Researcher: The target is the inhibitor I9 domain-containing protein from Porphyromonas crevioricanis.

Target sequence: MAKIHPQLEQLLQTNEAKPMSVLLVMKEDSEVSSLGLQSYKTLTPNVISAILSPQEIRELSKKPEILAIEEDSEVEIL

Starting nanobody, numbered sequentially: EVQLVESGGGLVQPGGSLRLSCTTSTSISGAIVAGWYRQAPGKQRELVASILKRGSTNYADSMKGRFTISRDNARNTVFLEMNNLTTEDTAVYYCNAIFRNDYGDIDNYWGQGTQVTVSS

Predicted starting complex, target first:
Amino acid sequence: MAKIHPQLEQLLQTNEAKPMSVLLVMKEDSEVSSLGLQSYKTLTPNVISAILSPQEIRELSKKPEILAIEEDSEVEIL
Amino acid sequence: EVQLVESGGGLVQPGGSLRLSCTTSTSISGAIVAGWYRQAPGKQRELVASILKRGSTNYADSMKGRFTISRDNARNTVFLEMNNLTTEDTAVYYCNAIFRNDYGDIDNYWGQGTQVTVSS
């Protein structure tokens, strides 16, 4: 199965190098530090949020510790 | 304030099935992550399954395809389908949902839990 969610895959094909907010699903017992991210937020033991470029997203999708990546778009309005 | 209410727990024989429901007081479609955790007596609370806003799912390795998480945005509900239950699945199951608030911070909400008991 593709690790990059289809909706995010579409965004990556139409966006240049602009960073975007994504959610990363980690394999159980994986170390977030192994990903080399400068900035991230842990939401659950297996899900983290980060702002990443399209290149970073595609590189992360190749790592065995990453199970899925999806776009984290804003859905609520104040 | 978001409120989560679990239901569907109960007593079931080994090999049986249960479906847990978690209904939210607000639209579940706004949750960036929703999930189920469980806590057996004398053990720490552990992740069972999570589902992200766009539908990506994750399961604890010990569930090995016996459990399925899903969300029904129209009903503001997250489900956990549990099959082939064993006595080791006996626990209180908690619903969890994570929202991004208006300031960009993370708001983390938990339900009160529903008891699942697997016993012959």

Modeller: Every structure and binding outcome here is computed, not measured.

Researcher: The first candidate is L52F/S56P, in the nanobody's CDR2. Leu52 packs against target Leu23, Val25, Val47 and Glu70, while Ser56 hydrogen-bonds to that glutamate.

Modeller: Predicted affinity decreases. The pose shifts, Phe52 loses target Val47, and Pro56 rests against target His5. Proline has neither a backbone NH nor a hydroxyl, which probably explains the lost bonds to Glu70.

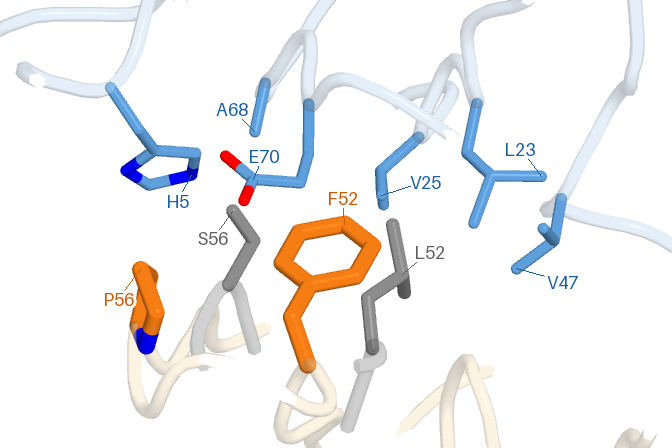
L52F/S56P near target Val25 and Glu70, with old side chains gray, new ones orange and target residues blue. Throughout, dashed lines are the polar contacts of just the one model drawn; the discussion ignores those that don't recur across predictions.

Researcher: What about K53R/S56T? Both original residues bond to target Glu70, and Lys53 also reaches the target's Ser73 backbone.

Modeller: The modelled interface improves, making this the current lead. Arg53 and Thr56 keep the same bonds, so the contacts don't explain the gain.

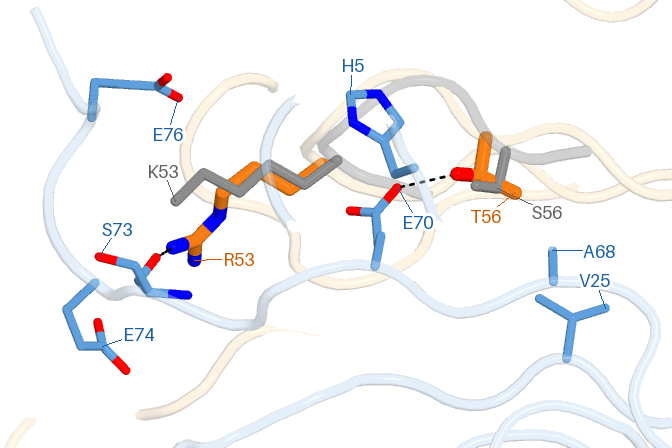
K53R/S56T beside target Glu70 and Ser73.

Researcher: In CDR3, Arg100 forms a salt bridge with target Asp72, and Asn108 has no stable partner. What does R100H/N108Y do?

Modeller: Predicted affinity holds level, so the lead stays. His100 hydrogen-bonds to target Asp72, and Tyr108 meets target Leu43, perhaps offsetting the lost bridge.

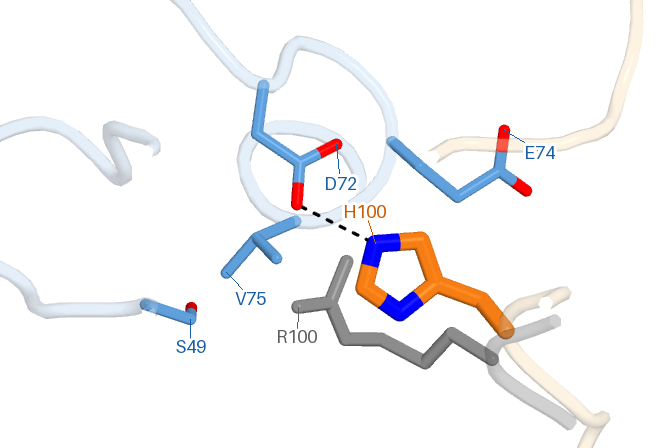
R100H near target Asp72 and Glu74.

Researcher: Next is R54A/I98V/F99R. Arg54 contacts target His5, Gln7, Glu70 and Val75 and bridges to Glu71. Ile98 leans on target Leu43, while Phe99 has no regular contact.

Modeller: It performs much like the lead in silico and isn't kept. Ala54 loses the bridge but retains backbone bonds to target His5 and Glu70, suggesting the arginine side chain is dispensable in this combination. Val98 only grazes the target, and Arg99 stays unengaged.

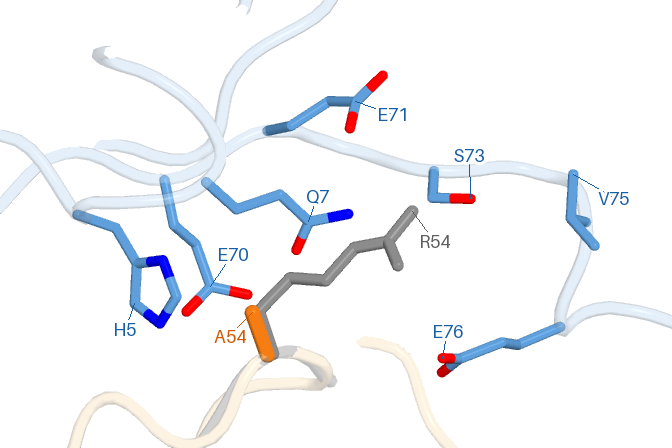
R54A near target His5, Glu70 and Glu71.

Researcher: And S50Y/R53Y/R54V? Ser50 brushes target Val47, and both arginines make backbone bonds to target Glu70.

Modeller: The modelled interface deteriorates sharply. Tyr50 packs on target Val47 and Tyr53 on Asp72 and Ser73, but Val54 loses the bond to His5 and the bridge to Glu71. Removing both positive charges beside this acidic stretch may be costly.

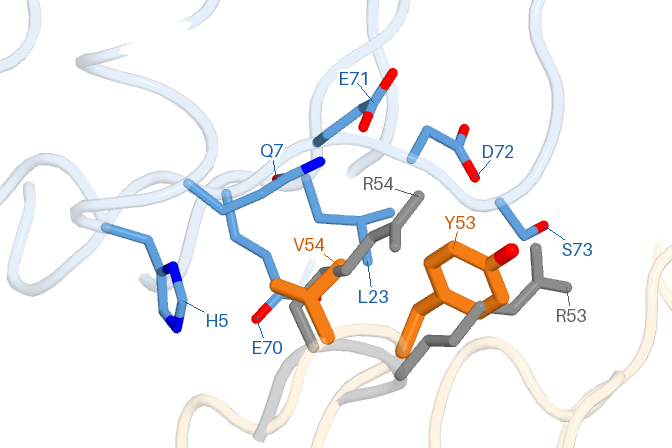
R53Y and R54V near target Glu70, Asp72 and Ser73.

Researcher: Consider I32Y/R54Y/N58F. Ile32, in CDR1, touches target Leu23, Arg54 bridges to target Glu71, and Asn58 lies against target Val25.

Modeller: This is expected to hurt considerably. Tyr32 reaches target Val75, Tyr54 trades the bridge for a bond to Ser73, and Phe58 spreads onto Glu28, Asn46 and Leu67. Nanobody Leu52 loses target Val47, so the rings may disturb the central fit.

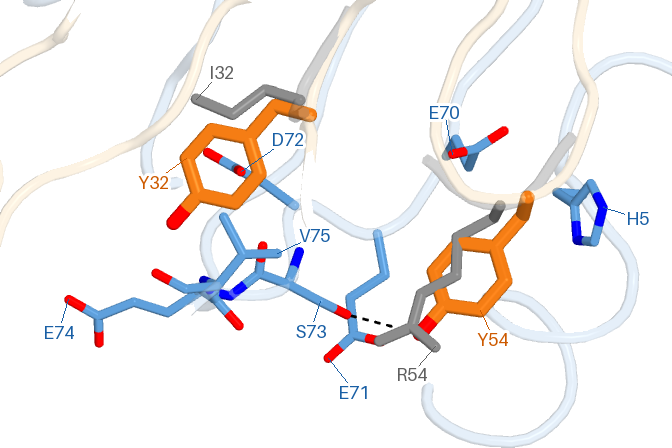
I32Y and R54Y near target His5, Glu70 and Val75.

Researcher: How about I32K/T57L/I98V? Ile32 sits on target Leu23, Ile98 on target Leu43, and Thr57 has no lasting contact.

Modeller: It outperforms the lead in silico and replaces it. Lys32 packs on target Leu43 and takes over the Asp72 salt bridge from nanobody Arg100, now near target Lys41. Val98 keeps its packing, and Leu57 remains unengaged. Lysine plausibly suits this greasy and acidic spot, though its contribution isn't isolated.

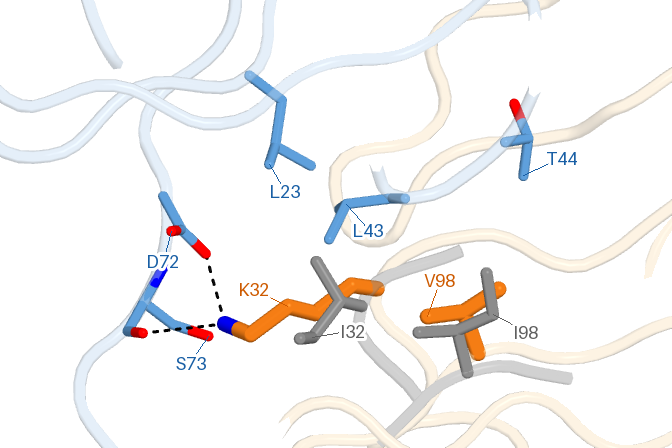
I32K and I98V near target Leu43 and Asp72.

Researcher: In the current lead, Ile106 covers target Lys41 and Leu43, and Asn108 bonds to that leucine's backbone. What about I106L/N108R?

Modeller: Predicted affinity scarcely moves, and the lead stands. Leu106 loses target Lys41, while Arg108 adds a bond to the target's Thr42 backbone, possibly an even trade.

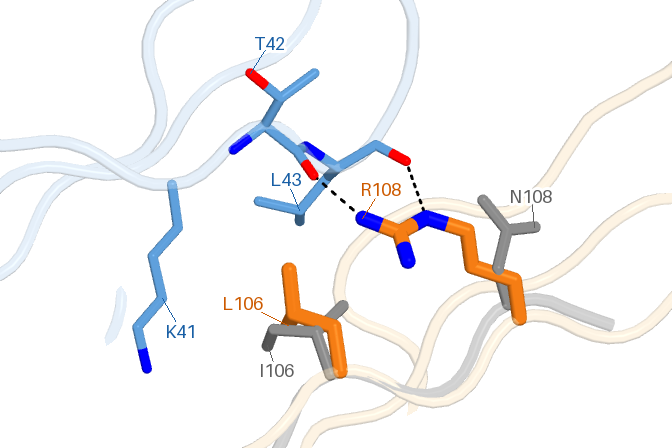
I106L/N108R beside target Lys41, Thr42 and Leu43.

Researcher: Then N96Y/V98F, where Asn96 skims target Thr44 and Val98 packs on target Leu43?

Modeller: It underperforms badly in silico. Both rings press on target Thr44, which loses contact with nanobody Val33. They probably crowd a surface that is already well filled.

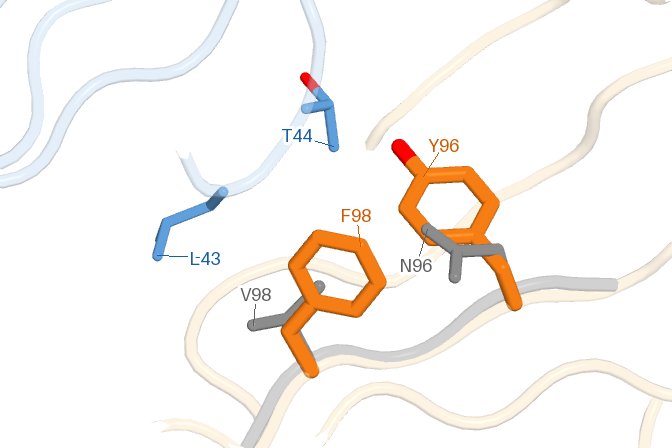
N96Y/V98F against target Leu43 and Thr44.

Researcher: Take G55V/T56S. Gly55 hardly meets target Glu70, whereas Thr56 hydrogen-bonds to it.

Modeller: Predicted affinity decreases steeply, although the contacts are unchanged. Serine already made these bonds in the starting design, so I suspect Val55 strains a turn suited to glycine. Reverting Thr56 may also contribute.

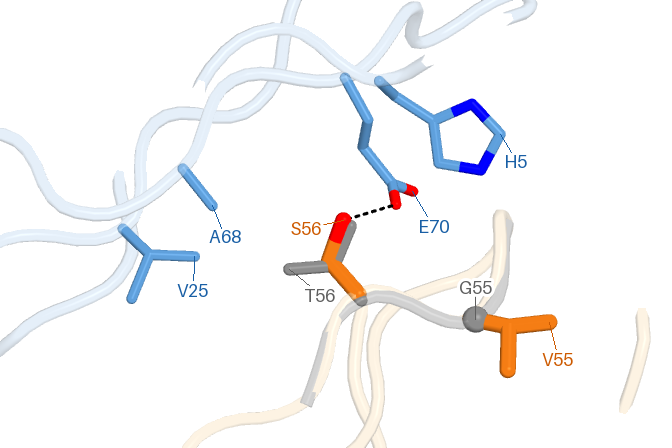
G55V/T56S beside target Glu70.

Researcher: What happens with K32G/R100Q/G104Y? Lys32 engages target Leu43 and Asp72, while Arg100 and Gly104 lie near target Lys41.

Modeller: The mutations are expected to hurt. Gln100 contacts target Leu43 and Ser49, but Gly32 and Tyr104 make only glancing contact. Nanobody Arg53 picks up target Asp72, apparently without making up for the missing lysine.

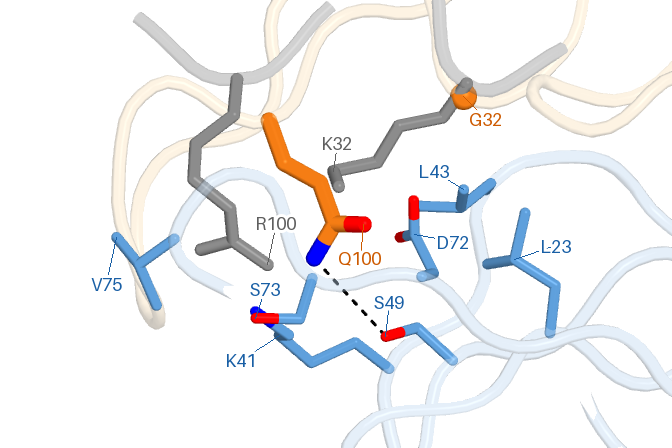
K32G and R100Q near target Leu43, Ser49 and Asp72.

Researcher: And R53F/N58G/I106F? Arg53 now bridges to target Glu76, Asn58 touches target Val25, and Ile106 covers target Lys41 and Leu43.

Modeller: The modelled interface deteriorates. Phe106 adds target Ser49, but Gly58 loses contact and Phe53 gives up the bridge to lie on target Asp72. It may displace nanobody Lys32, whose bridge there passes to Arg100.

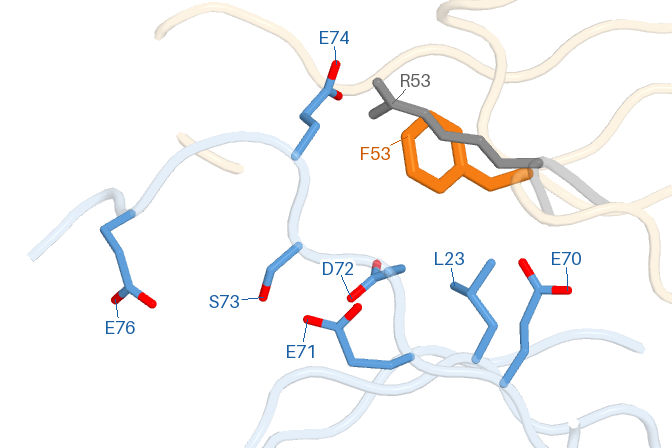
R53F near target Asp72 and Glu76.

Researcher: Next comes L52W/R53P/T56I. Leu52 fills the target's Leu23, Val25 and Val47 patch, and Arg53 and Thr56 bond to target Glu70.

Modeller: This underperforms drastically in silico, with no reliable binding pose to read contacts from. Tryptophan's bulk, proline's missing NH and the lost hydroxyl could each be responsible.

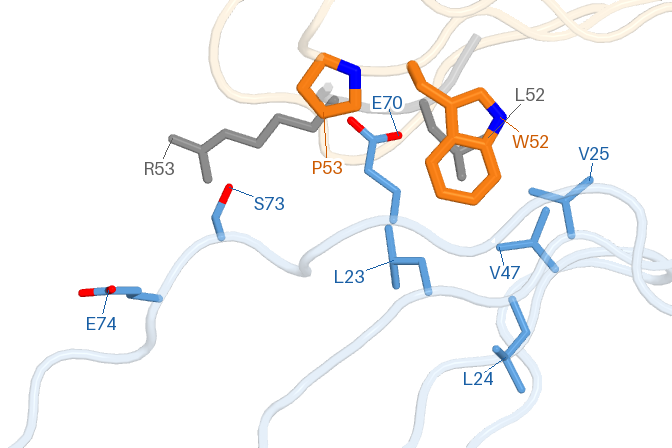
L52W and R53P with target Leu23, Val25 and Glu70.

Researcher: What of L52S/R100K, with Leu52 on that same patch and Arg100 near the like-charged target Lys41?

Modeller: There is a large decrease in predicted affinity. Ser52 bonds to target Glu70 and Lys100 bridges to Asp72, but the leucine's packing vanishes and nanobody Val33 loses target Thr44 and Val47. The new polar contacts seem a poor substitute for hydrophobic burial.

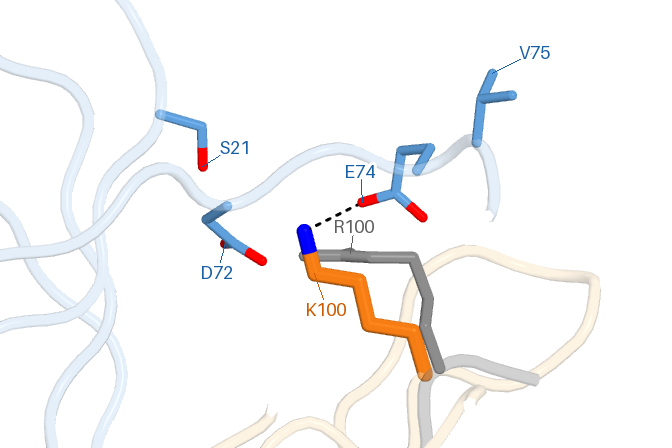
R100K near target Asp72.

Researcher: How does K32H/R54K/N101L fare? Lys32 bridges to target Asp72, Arg54 engages target Gln7 and Glu71, and Asn101 has no stable partner.

Modeller: It underperforms the lead in silico. His32 offers target Asp72 a hydrogen bond instead of a bridge, Lys54 keeps Glu71 but loses Gln7, and Leu101 stays free. Weaker charge pairing from the mostly neutral histidine is one possible cause.

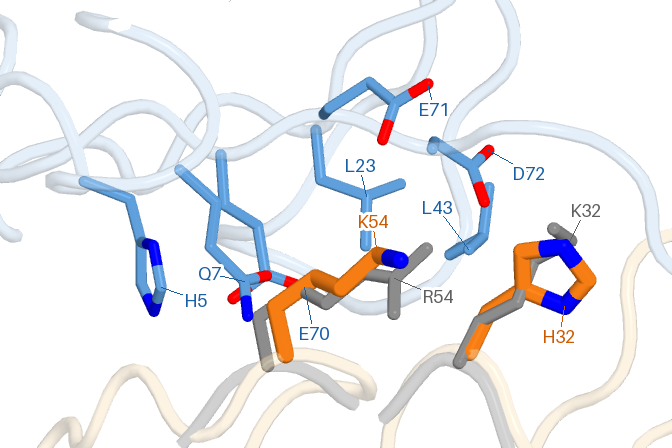
K32H and R54K near target Gln7, Glu71 and Asp72.

Researcher: And L52I/R54K/N101D? Again Leu52 covers the hydrophobic patch, Arg54 reaches target Gln7 and Glu71, and Asn101 is free.

Modeller: Predicted affinity decreases. Ile52 loses target Val47, Lys54 swaps those two partners for target Ser73, and Asp101 finds none. Leucine's shape may matter as well as its hydrophobicity.

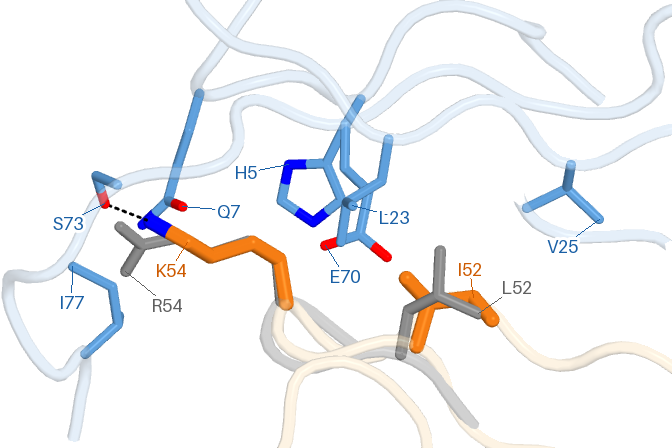
L52I and R54K near target Leu23, Val25 and Ser73.

Researcher: Consider R54L/T56K/V98L. Arg54 and Thr56 both bond to target Glu70, and Val98 rests on target Leu43.

Modeller: The modelled interface deteriorates severely as the pose moves. Leu54 keeps only packing, Lys56 lies on target Ala68, and Leu98 extends to target Thr44 and Val47. Losing the Glu70 bonds at both CDR2 positions probably loosens the loop's anchor.

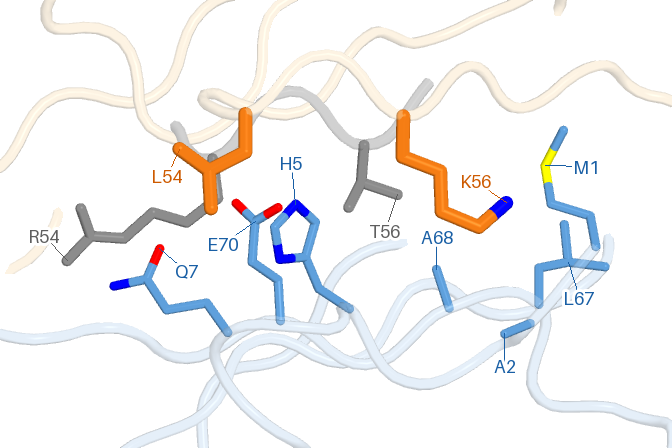
R54L and T56K near target His5, Ala68 and Glu70.

Researcher: What about L52F/R53N? Leu52 touches target Leu23, Val25 and Val47, and Arg53 pairs with target Glu76.

Modeller: The pair is expected to hurt. Phe52 loses target Leu23, and Asn53 keeps only the backbone bond to Glu70. Nanobody Val33 also comes away from the target, as in the earlier Phe52 candidate, hinting that the ring fits poorly.

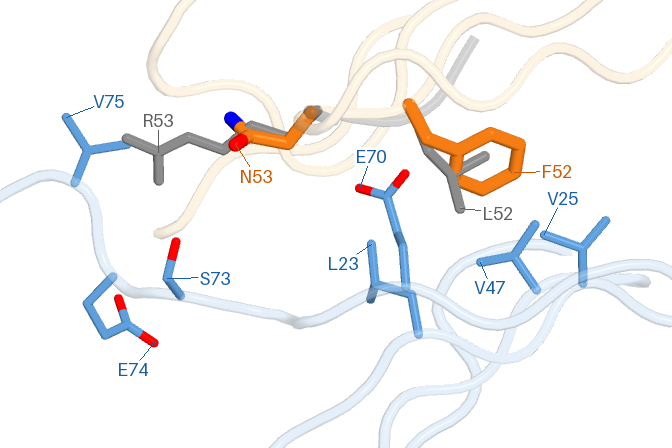
L52F/R53N near target Leu23, Val47 and Glu70.

Researcher: And R54E/G55D/N101S? Arg54 bridges to target Glu71, Gly55 grazes target Glu70, and Asn101 is unengaged.

Modeller: The modelled interface deteriorates. Glu54 retains its backbone bonds but loses target Gln7 and Glu71, while Asp55 and Ser101 gain nothing. The added negative charges probably repel the target's glutamates.

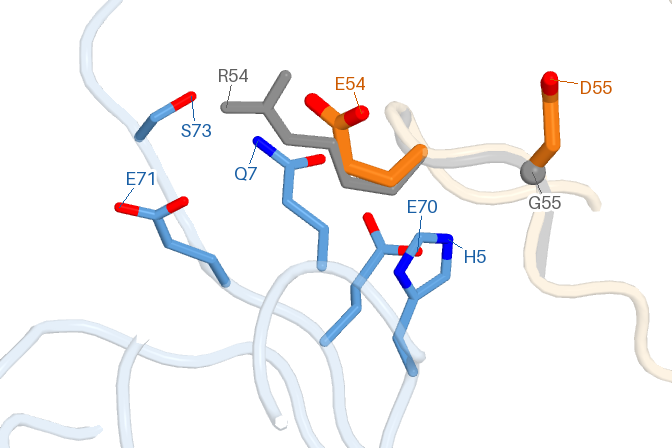
R54E and G55D near target Glu70 and Glu71.

Researcher: Which design comes out best overall?

Modeller: The one carrying I32K/K53R/S56T/T57L/I98V, which far outperforms the start in silico and has a confidently predicted interface.

Final sequence: EVQLVESGGGLVQPGGSLRLSCTTSTSISGAKVAGWYRQAPGKQRELVASILRRGTLNYADSMKGRFTISRDNARNTVFLEMNNLTTEDTAVYYCNAVFRNDYGDIDNYWGQGTQVTVSS

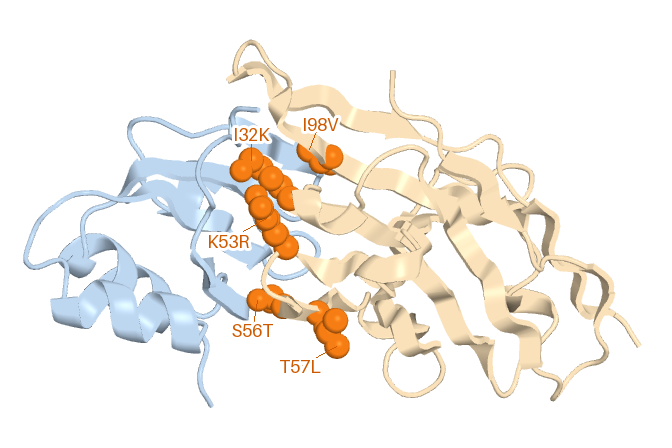
The final complex, with the target pale blue, the nanobody pale orange and mutated side chains as orange spheres.

Researcher: What does this target want from a binder?

Modeller: The predictions favor a CDR2 anchored on target Glu70, through the backbones at nanobody positions 53, 54 and 56 and a small hydroxyl side chain at 56. They favor Leu52 on target Leu23, Val25 and Val47, with glycine kept at 55. Modest aliphatic side chains at nanobody positions 33, 98 and 106 suit the surface around target Leu43.

Positive charges complement the acidic stretch, with nanobody Lys32, Arg53 and Arg54 pairing with target Asp72, Glu76 and Glu71, respectively, though alanine at 54 is tolerated in one combination. The predictions argue against proline or added acids in CDR2, replacing Leu52, and extra bulk at 96 and 98. Since the mutations come in groups, these preferences remain inferences.